Side-chain edits to a minibinder against ADP-ribose pyrophosphatase

The target is ADP-ribose pyrophosphatase from Bacteroidota.

Target sequence: MKGIFNVRVYAIIINQANEVLLTDEHRFGTSFTKFPGGGLEYGEGLKDGLIREIREELNTEVCSMQHFYTTDFFQPSVFHENQQIISVYYRVNLNNYSHIQTQDEPFCFQQGAKEFAQEFRWKKITEFSPNDVSFPIDKYVANLIVAANTHRL

Starting binder sequence: GEIELNIVVNYGGKKYKVTLVFIKENDGLSTFDVEVIHKGKVQKFTIIVENVDGEPEIIYSDESLSDEIKQVVLNALKVLLAMDQ

Predicted complex (target, then binder):
Amino acid sequence: MKGIFNVRVYAIIINQANEVLLTDEHRFGTSFTKFPGGGLEYGEGLKDGLIREIREELNTEVCSMQHFYTTDFFQPSVFHENQQIISVYYRVNLNNYSHIQTQDEPFCFQQGAKEFAQEFRWKKITEFSPNDVSFPIDKYVANLIVAANTHRL
Amino acid sequence: GEIELNIVVNYGGKKYKVTLVFIKENDGLSTFDVEVIHKGKVQKFTIIVENVDGEPEIIYSDESLSDEIKQVVLNALKVLLAMDQ
């Protein structure tokens, strides 16, 4: 049986105050934090897929994109023997940063009020660490962002 | 690299800090080391999980799990399944 590639695309969005944009989500009674983005659809290029995700999630337009990181190790699905994950991250500049509606604190959702909720939050890069994101690949990327900040990414 | 998920699960009006560390997969069965923290109390155990038609099922645990802890862990596993990590 041939394997399946699950390709995901994410945006590293940093504003003029040197803050990175995070997505806080609530699903299945569970709250978690990730970078904006999602799954690539068949028939899209990586950049087009991320532009679509940014429009859908943030209601804004991408100004420019620069490749930041693609996973270069085998990342198996934890549940499917024949599926692997490729995650692609772009440094993204937006046309309008003030348009994004954000919260000051993580997980501002009303408890149990919604099956699905999604909110956005700026995090100062000087206070950012892998513990601010929930998923393993994002934690690796968080380390890359922090390391790049010492060289003014 | 270890594959590790750290999330907060709300269940029964309580908040649980859950860590799932993926160990291995063999023949559709996935092994995780689990840590659950609630009010400073830490519980650690190892589970084997099967994906049954898009739903995770805990088929083995090396400790007896209360129904509450089992559901907390299942909710965390649903997030992993939905997000592909």

All structures and effects on binding described here come from computer predictions of the interface, and none is measured.

The first mutant is E4→A + M83→R. On the binder's first strand, E4 only grazes target P136, while M83, on its helix, rests against target K34 and F135. Compared with the starting design, the pair is predicted to preserve affinity. Binder A4 stays peripheral, and R83 keeps target F135 while adding a hydrogen bond to Y10 and a salt bridge with D138. These gains may be offset as binder V8 loses its backbone bond to target S31 and binder V9 leaves target T30. The starting design is retained.

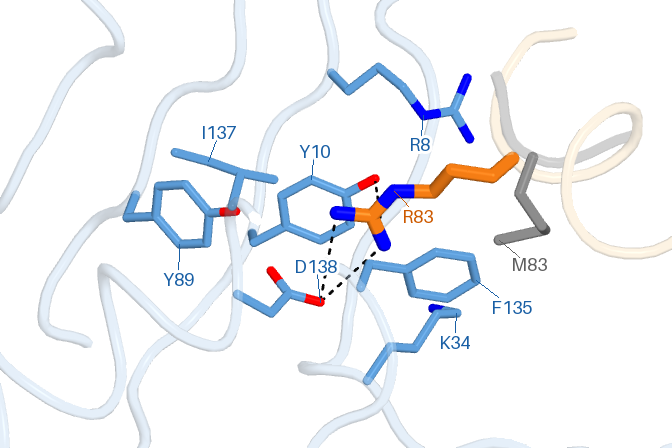
M83→R is shown with the old side chain in gray, the new one in orange, and target residues including Y10, K34, F135 and D138 in blue. Each close-up shows one of several predicted models, with close polar atoms joined by dashes; the text follows the consensus of the predictions, so the two can differ.

In D27→N + V79→M, the binder's loop aspartate starts near the like-charged target E81, and its helix valine sits against target T30, F32 and F135. For this binder, the pair is predicted to hinder binding. The mutant cannot be placed reliably on the target, so its contacts offer no explanation, and neither edit is kept.

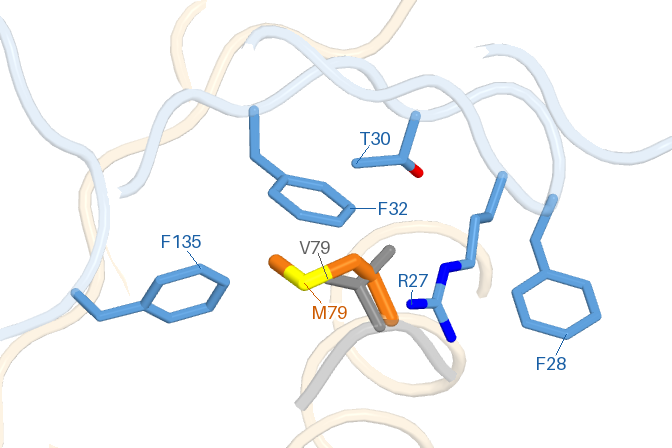
V79→M is shown with target R27, F28, T30, F32 and F135.

N51→I + D84→G replaces two polar binder residues. N51, on the fourth strand, hydrogen-bonds to target H80, and D84, just past the helix, bonds to target N6 and touches I85. With this variant, computed affinity increases. Binder I51 lies against target F79, as binder V49 now does, and G84 holds target N6 through its backbone. Binder Q85 gains backbone hydrogen bonds to target S77 and V78. Nonpolar cover for the aromatic ring, a more flexible tail, or both could be responsible. Both edits are carried forward.

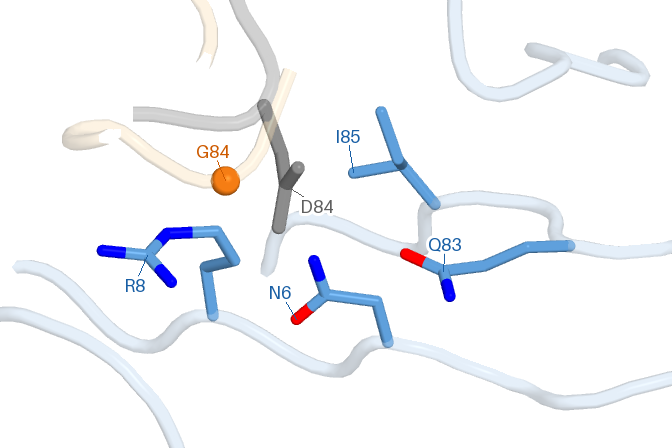
D84→G is shown with target N6, R8, Q83 and I85.

Next comes V8→K + F22→V. Binder V8 skims target G29, T30 and S31, and binder F22, on the second strand, leans on target V78. In this binder, the pair reduces predicted binding. K8 makes a backbone hydrogen bond with target S31 and V22 still reaches target V78, but binder E25 and V49 lose touch with target E81 and F79, respectively. Removing the large ring may weaken the packing, although the lysine could also contribute. The pair is dropped.

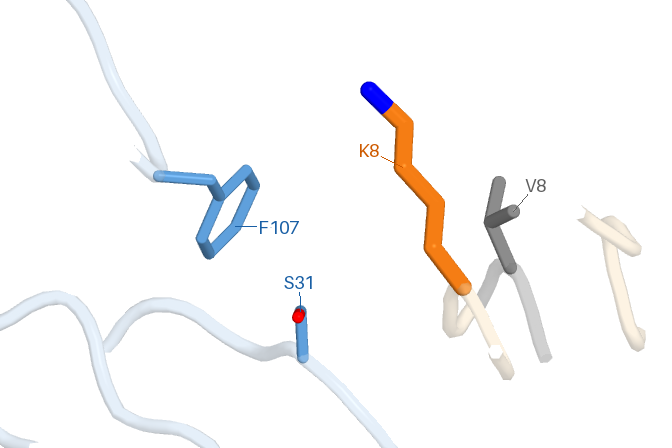
V8→K is shown with target S31 and F107.

V8→M changes only that lightly engaged first-strand valine beside target S31. The binder's modelled grip stays as it was. M8 bonds to target S31 through its backbone, an interaction that needs no particular side chain, which may explain the indifference. V8 stays.

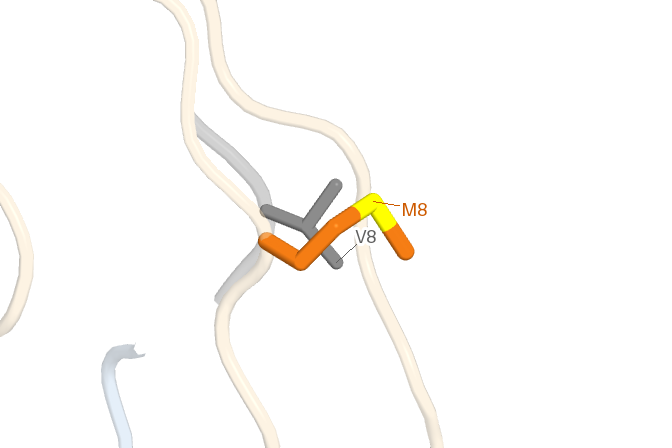
V8→M is shown with no target residue near enough to draw.

S30→Y replaces a serine on the binder's third strand that hydrogen-bonds to the backbone of target V78. Given this edit, the binder is expected to bind worse. Y30 lies against target V78 and F79, and binder N6 gains hydrogen bonds to target S134 and K139. However, the serine's bond is gone, and binder V49 and N75 lose their packing against target F79 and F28. A bulky ring is probably a poor substitute for a small hydroxyl group that satisfies the target's backbone. S30 stays.

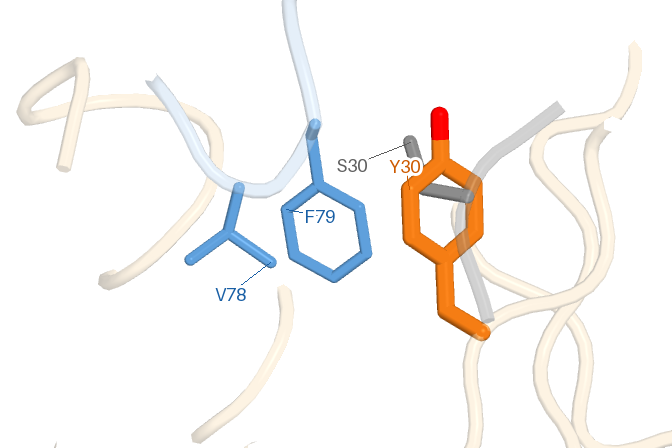
S30→Y is shown with target V78 and F79.

N75→I alters a binder helix residue that touches target F28 and hydrogen-bonds to its backbone. Compared with the best design so far, it is predicted to reduce affinity. I75 contacts target F28 and T30, while binder I7 loses target T30 and binder V8 gains a backbone bond to it. Isoleucine's side chain cannot hydrogen-bond, and the added nonpolar contact apparently fails to repay that loss. N75 stays.

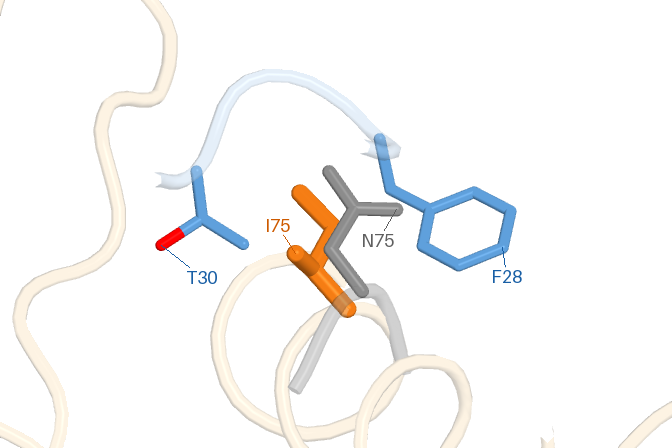
N75→I is shown with target F28 and T30.

V8→S puts a small polar residue in place of the binder valine that brushes target G29, T30 and S31. For this binder, the edit is computed to be neutral. S8 remains just as loosely engaged, and binder V49 slips off target F79 at no evident cost. Together with the methionine result, this suggests that the side chain at position 8 matters little. V8 is retained.

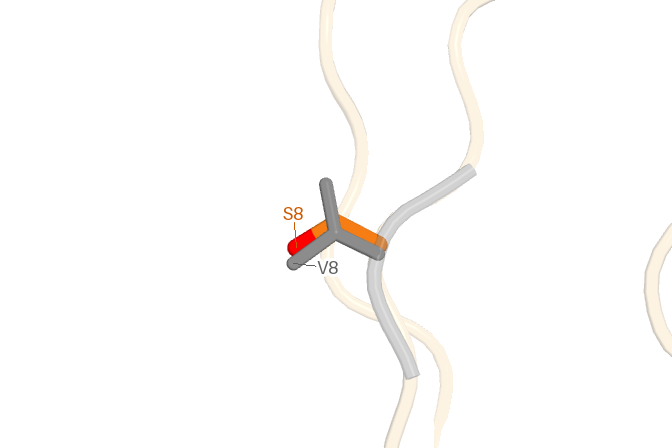
V8→S is shown without target residues, as none lies close enough.

L81→R + M83→Q makes the binder's helix more polar. L81 rests on target F79, and M83 now lies against target F32, K34 and F135. With this variant, predicted affinity decreases relative to the best design so far. R81 still meets target F79, and Q83 keeps both target rings but loses K34. Binder N6 gains backbone bonds to target S134, and binder I7 reaches target F32. Polar groups may suit these aromatic surfaces poorly, though the cost cannot be assigned to either edit. Neither is kept.

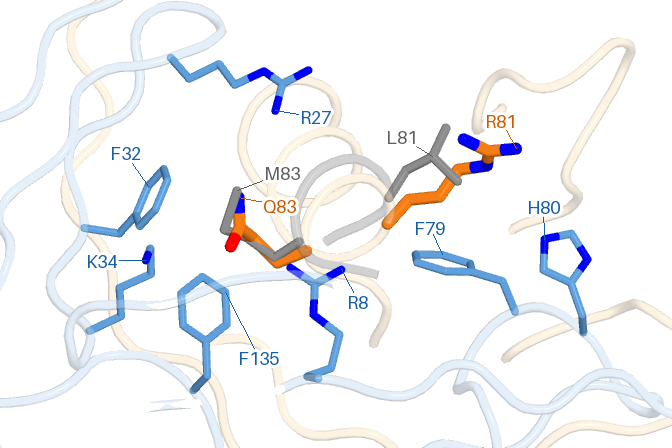
L81→R + M83→Q is shown with target residues including F32, K34, F79 and F135.

I7→V trims one carbon from a residue on the binder's first strand that touches target T30. In this binder, the edit greatly boosts predicted binding. V7 contacts both T30 and F32 of the target, and neighboring binder N6 pairs its backbone with target S134 and hydrogen-bonds to target K139. Binder I3, V49 and N75 give up packing against target V78, F79 and F28, respectively. A smaller branched side chain may let the strand settle more closely. The N6 bonds are unlikely to be the whole story, since they also appear with S30→Y. V7 is carried forward.

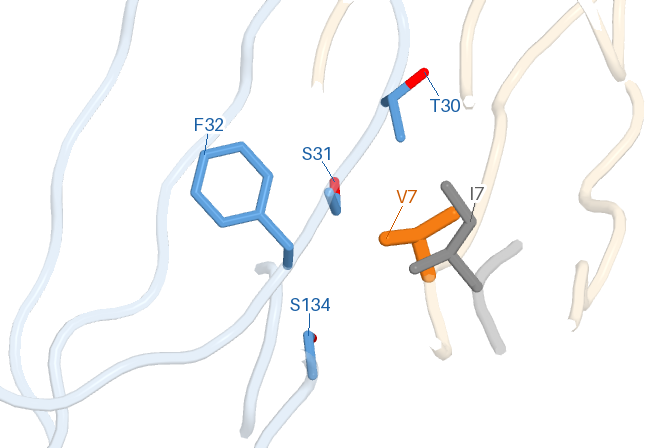
I7→V is shown with target T30, S31, F32 and S134.

M83→L exchanges the binder methionine that sits against target F32, K34 and F135 and whose backbone now bonds to target R8. The modelled grip is unchanged. L83 reproduces all these contacts, and binder L80 also reaches target F135. A nonpolar side chain of similar size seems to do the same job. M83 stays.

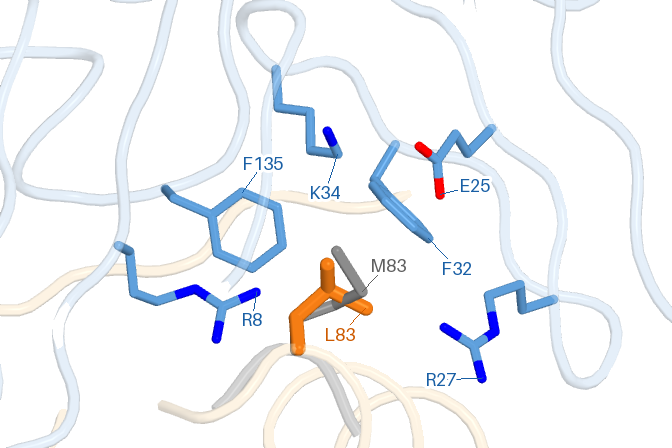
M83→L is shown with target residues including R8, F32, K34 and F135.

V7→K introduces a long, charged side chain where the binder's valine meets target T30 and F32. Given this edit, the binder is expected to bind about as well as before. K7 keeps both contacts and hydrogen-bonds to target S134, while binder N6 loses its backbone pairing with that residue, and other contacts shift along the strand. Lysine's flexible stem may fit where branched isoleucine is awkward, with its new bond making up for the lost one. V7 stays.

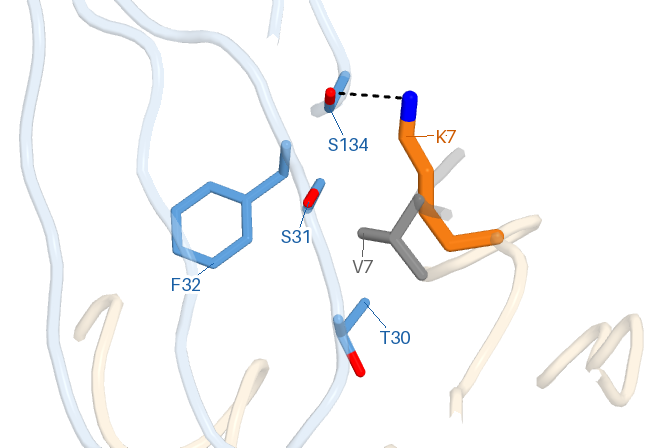
V7→K is shown with target T30, S31, F32 and S134.

In V79→Y + Q85→L, the binder's valine is nestled among target T30, F32 and F135, and its terminal glutamine touches target F135 and makes backbone bonds to S77 and V78. Compared with the best design so far, the pair is predicted to reduce affinity sharply. L85 keeps those contacts and adds target I85. Y79 extends to target R27 and F28, while binder M83 loses target F135 and binder V8 loses target F107. Crowding by tyrosine is plausible and would fit the earlier mutant containing V79→M, but neither enlargement is tested alone. The pair is dropped.

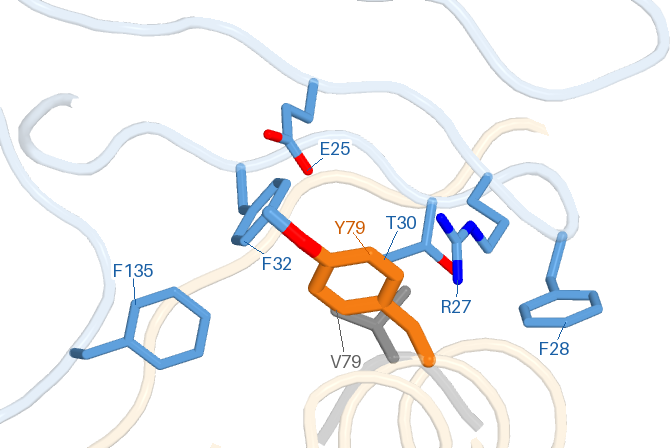
V79→Y is shown with target residues including R27, F28, T30, F32 and F135.

V7→K + M83→D places charges at two binder positions, the valine beside target T30 and F32 and the methionine beside target F32, K34 and F135. For this binder, the pair is predicted to hinder binding severely. No dependable model of the complex emerges, but V7→K alone is neutral, which points to M83→D, at least in this combination. Short, negative aspartate probably cannot cover the aromatic patch as methionine, leucine or arginine's long stem can. Neither edit is kept.

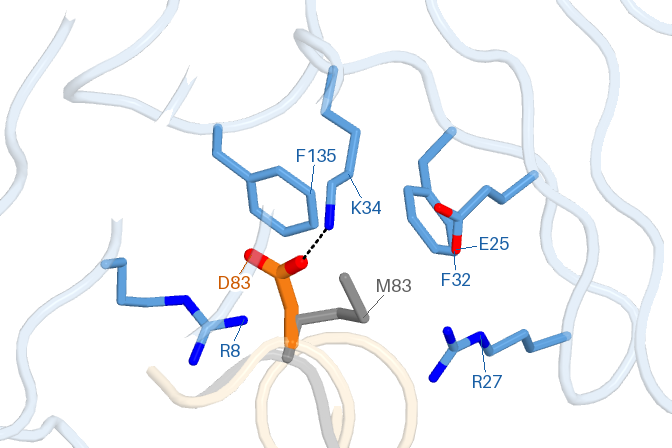
M83→D is shown with target residues including E25, F32, K34 and F135.

K78→W + L81→W changes two binder helix residues that rest on target F28 and F79, respectively. With this variant, computed affinity decreases. W78 stays on target F28, W81 spans target F79 and H80, and binder V49 returns to target F79. These contacts do not explain the decline, a reminder that a larger footprint need not be a better one. K78 and L81 stay.

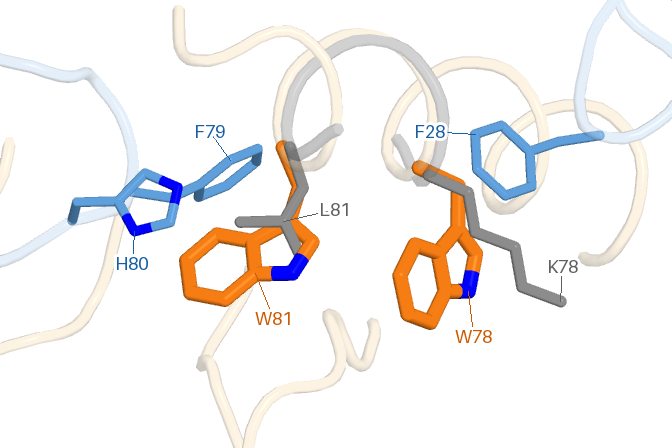
K78→W + L81→W is shown with target F28, F79 and H80.

F22→Y + F32→R edits two rings on the binder's sheet. Both touch target V78, and binder F32 also meets target F79. In this binder, the pair reduces predicted binding. Y22 holds its contact, but R32 only grazes the two target residues. Binder E25 and D27 no longer sit near the like-charged target E81, yet any relief is insufficient. Lost nonpolar packing at binder position 32 is a likely cause, though the edits are not separated. Both are dropped.

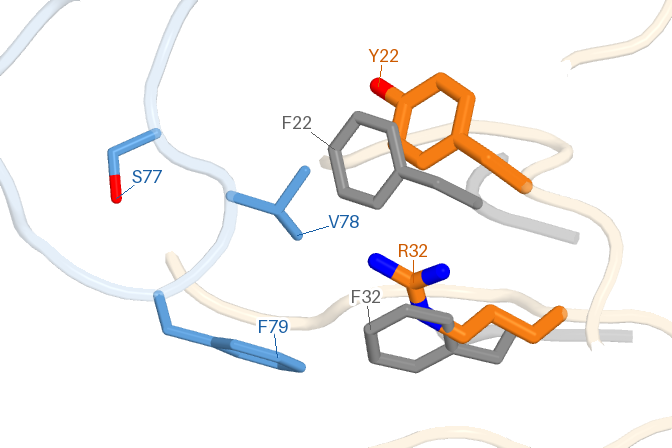
F22→Y + F32→R is shown with target S77, V78 and F79.

In G1→M + L5→S, the binder's first residue starts with no stable target contact, and its first-strand leucine lies against target S134 and F135. With these edits, the modelled grip tightens. M1 reaches target F73 and Y140, while S5 only brushes target S134, F135 and P136. Binder I3, V7 and G84 lose contacts with target P136, F32 and N6, respectively. Flexible, nonpolar methionine suits aromatic rings and may supply a new anchor, but the serine could also contribute. Both edits are kept.

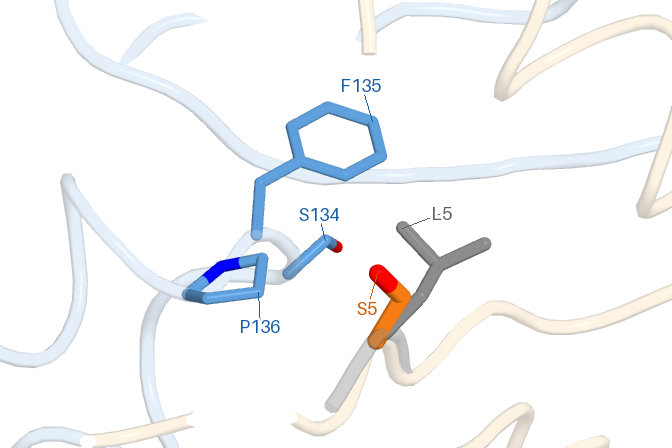
L5→S is shown with target S134, F135 and P136.

The best design overall carries G1→M + L5→S + I7→V + N51→I + D84→G. Its interface is modelled with confidence, and it is predicted to bind far better than the start.

Final binder sequence: MEIESNVVVNYGGKKYKVTLVFIKENDGLSTFDVEVIHKGKVQKFTIIVEIVDGEPEIIYSDESLSDEIKQVVLNALKVLLAMGQ

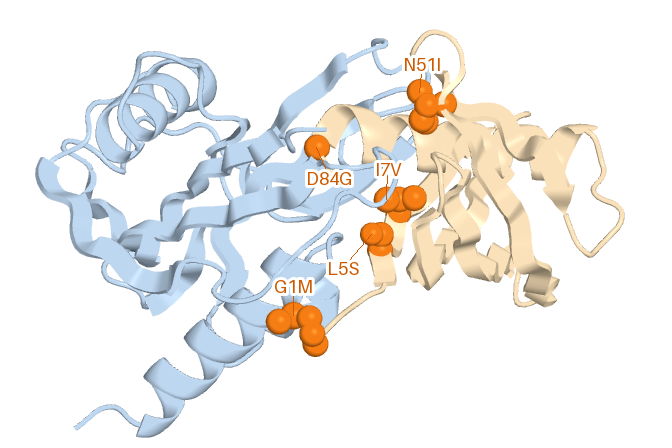
The whole final complex is shown with the target in pale blue, the binder in pale orange, and side chains that differ from the start as orange spheres.

The predictions favor a binder that covers two largely nonpolar target patches with well-sized side chains. Around target V78 and F79, that means phenylalanines at binder positions 22 and 32 and aliphatic residues at 51, 77, 80 and 81. Around target T30, F32 and F135, it means valine at binder position 79, methionine or leucine at 83, and valine or lysine in preference to isoleucine at 7. Binder M1 extends the interface to target F73 and Y140, although it is assessed only alongside S5, just as binder I51 is assessed only alongside G84.

They also favor hydrogen bonds to the target's backbone, made by the small polar side chains of binder S30 and N75 and by the backbone of binder N6, V8, N10 and Q85. Binder position 8 tolerates both methionine and serine. The changes to avoid are trading the bonds of S30 or N75 for bulk and placing aspartate at 83. Paired edits also caution, less definitely, against larger residues at 79, arginine at 32 or 81, valine at 22, and tryptophans at 78 and 81.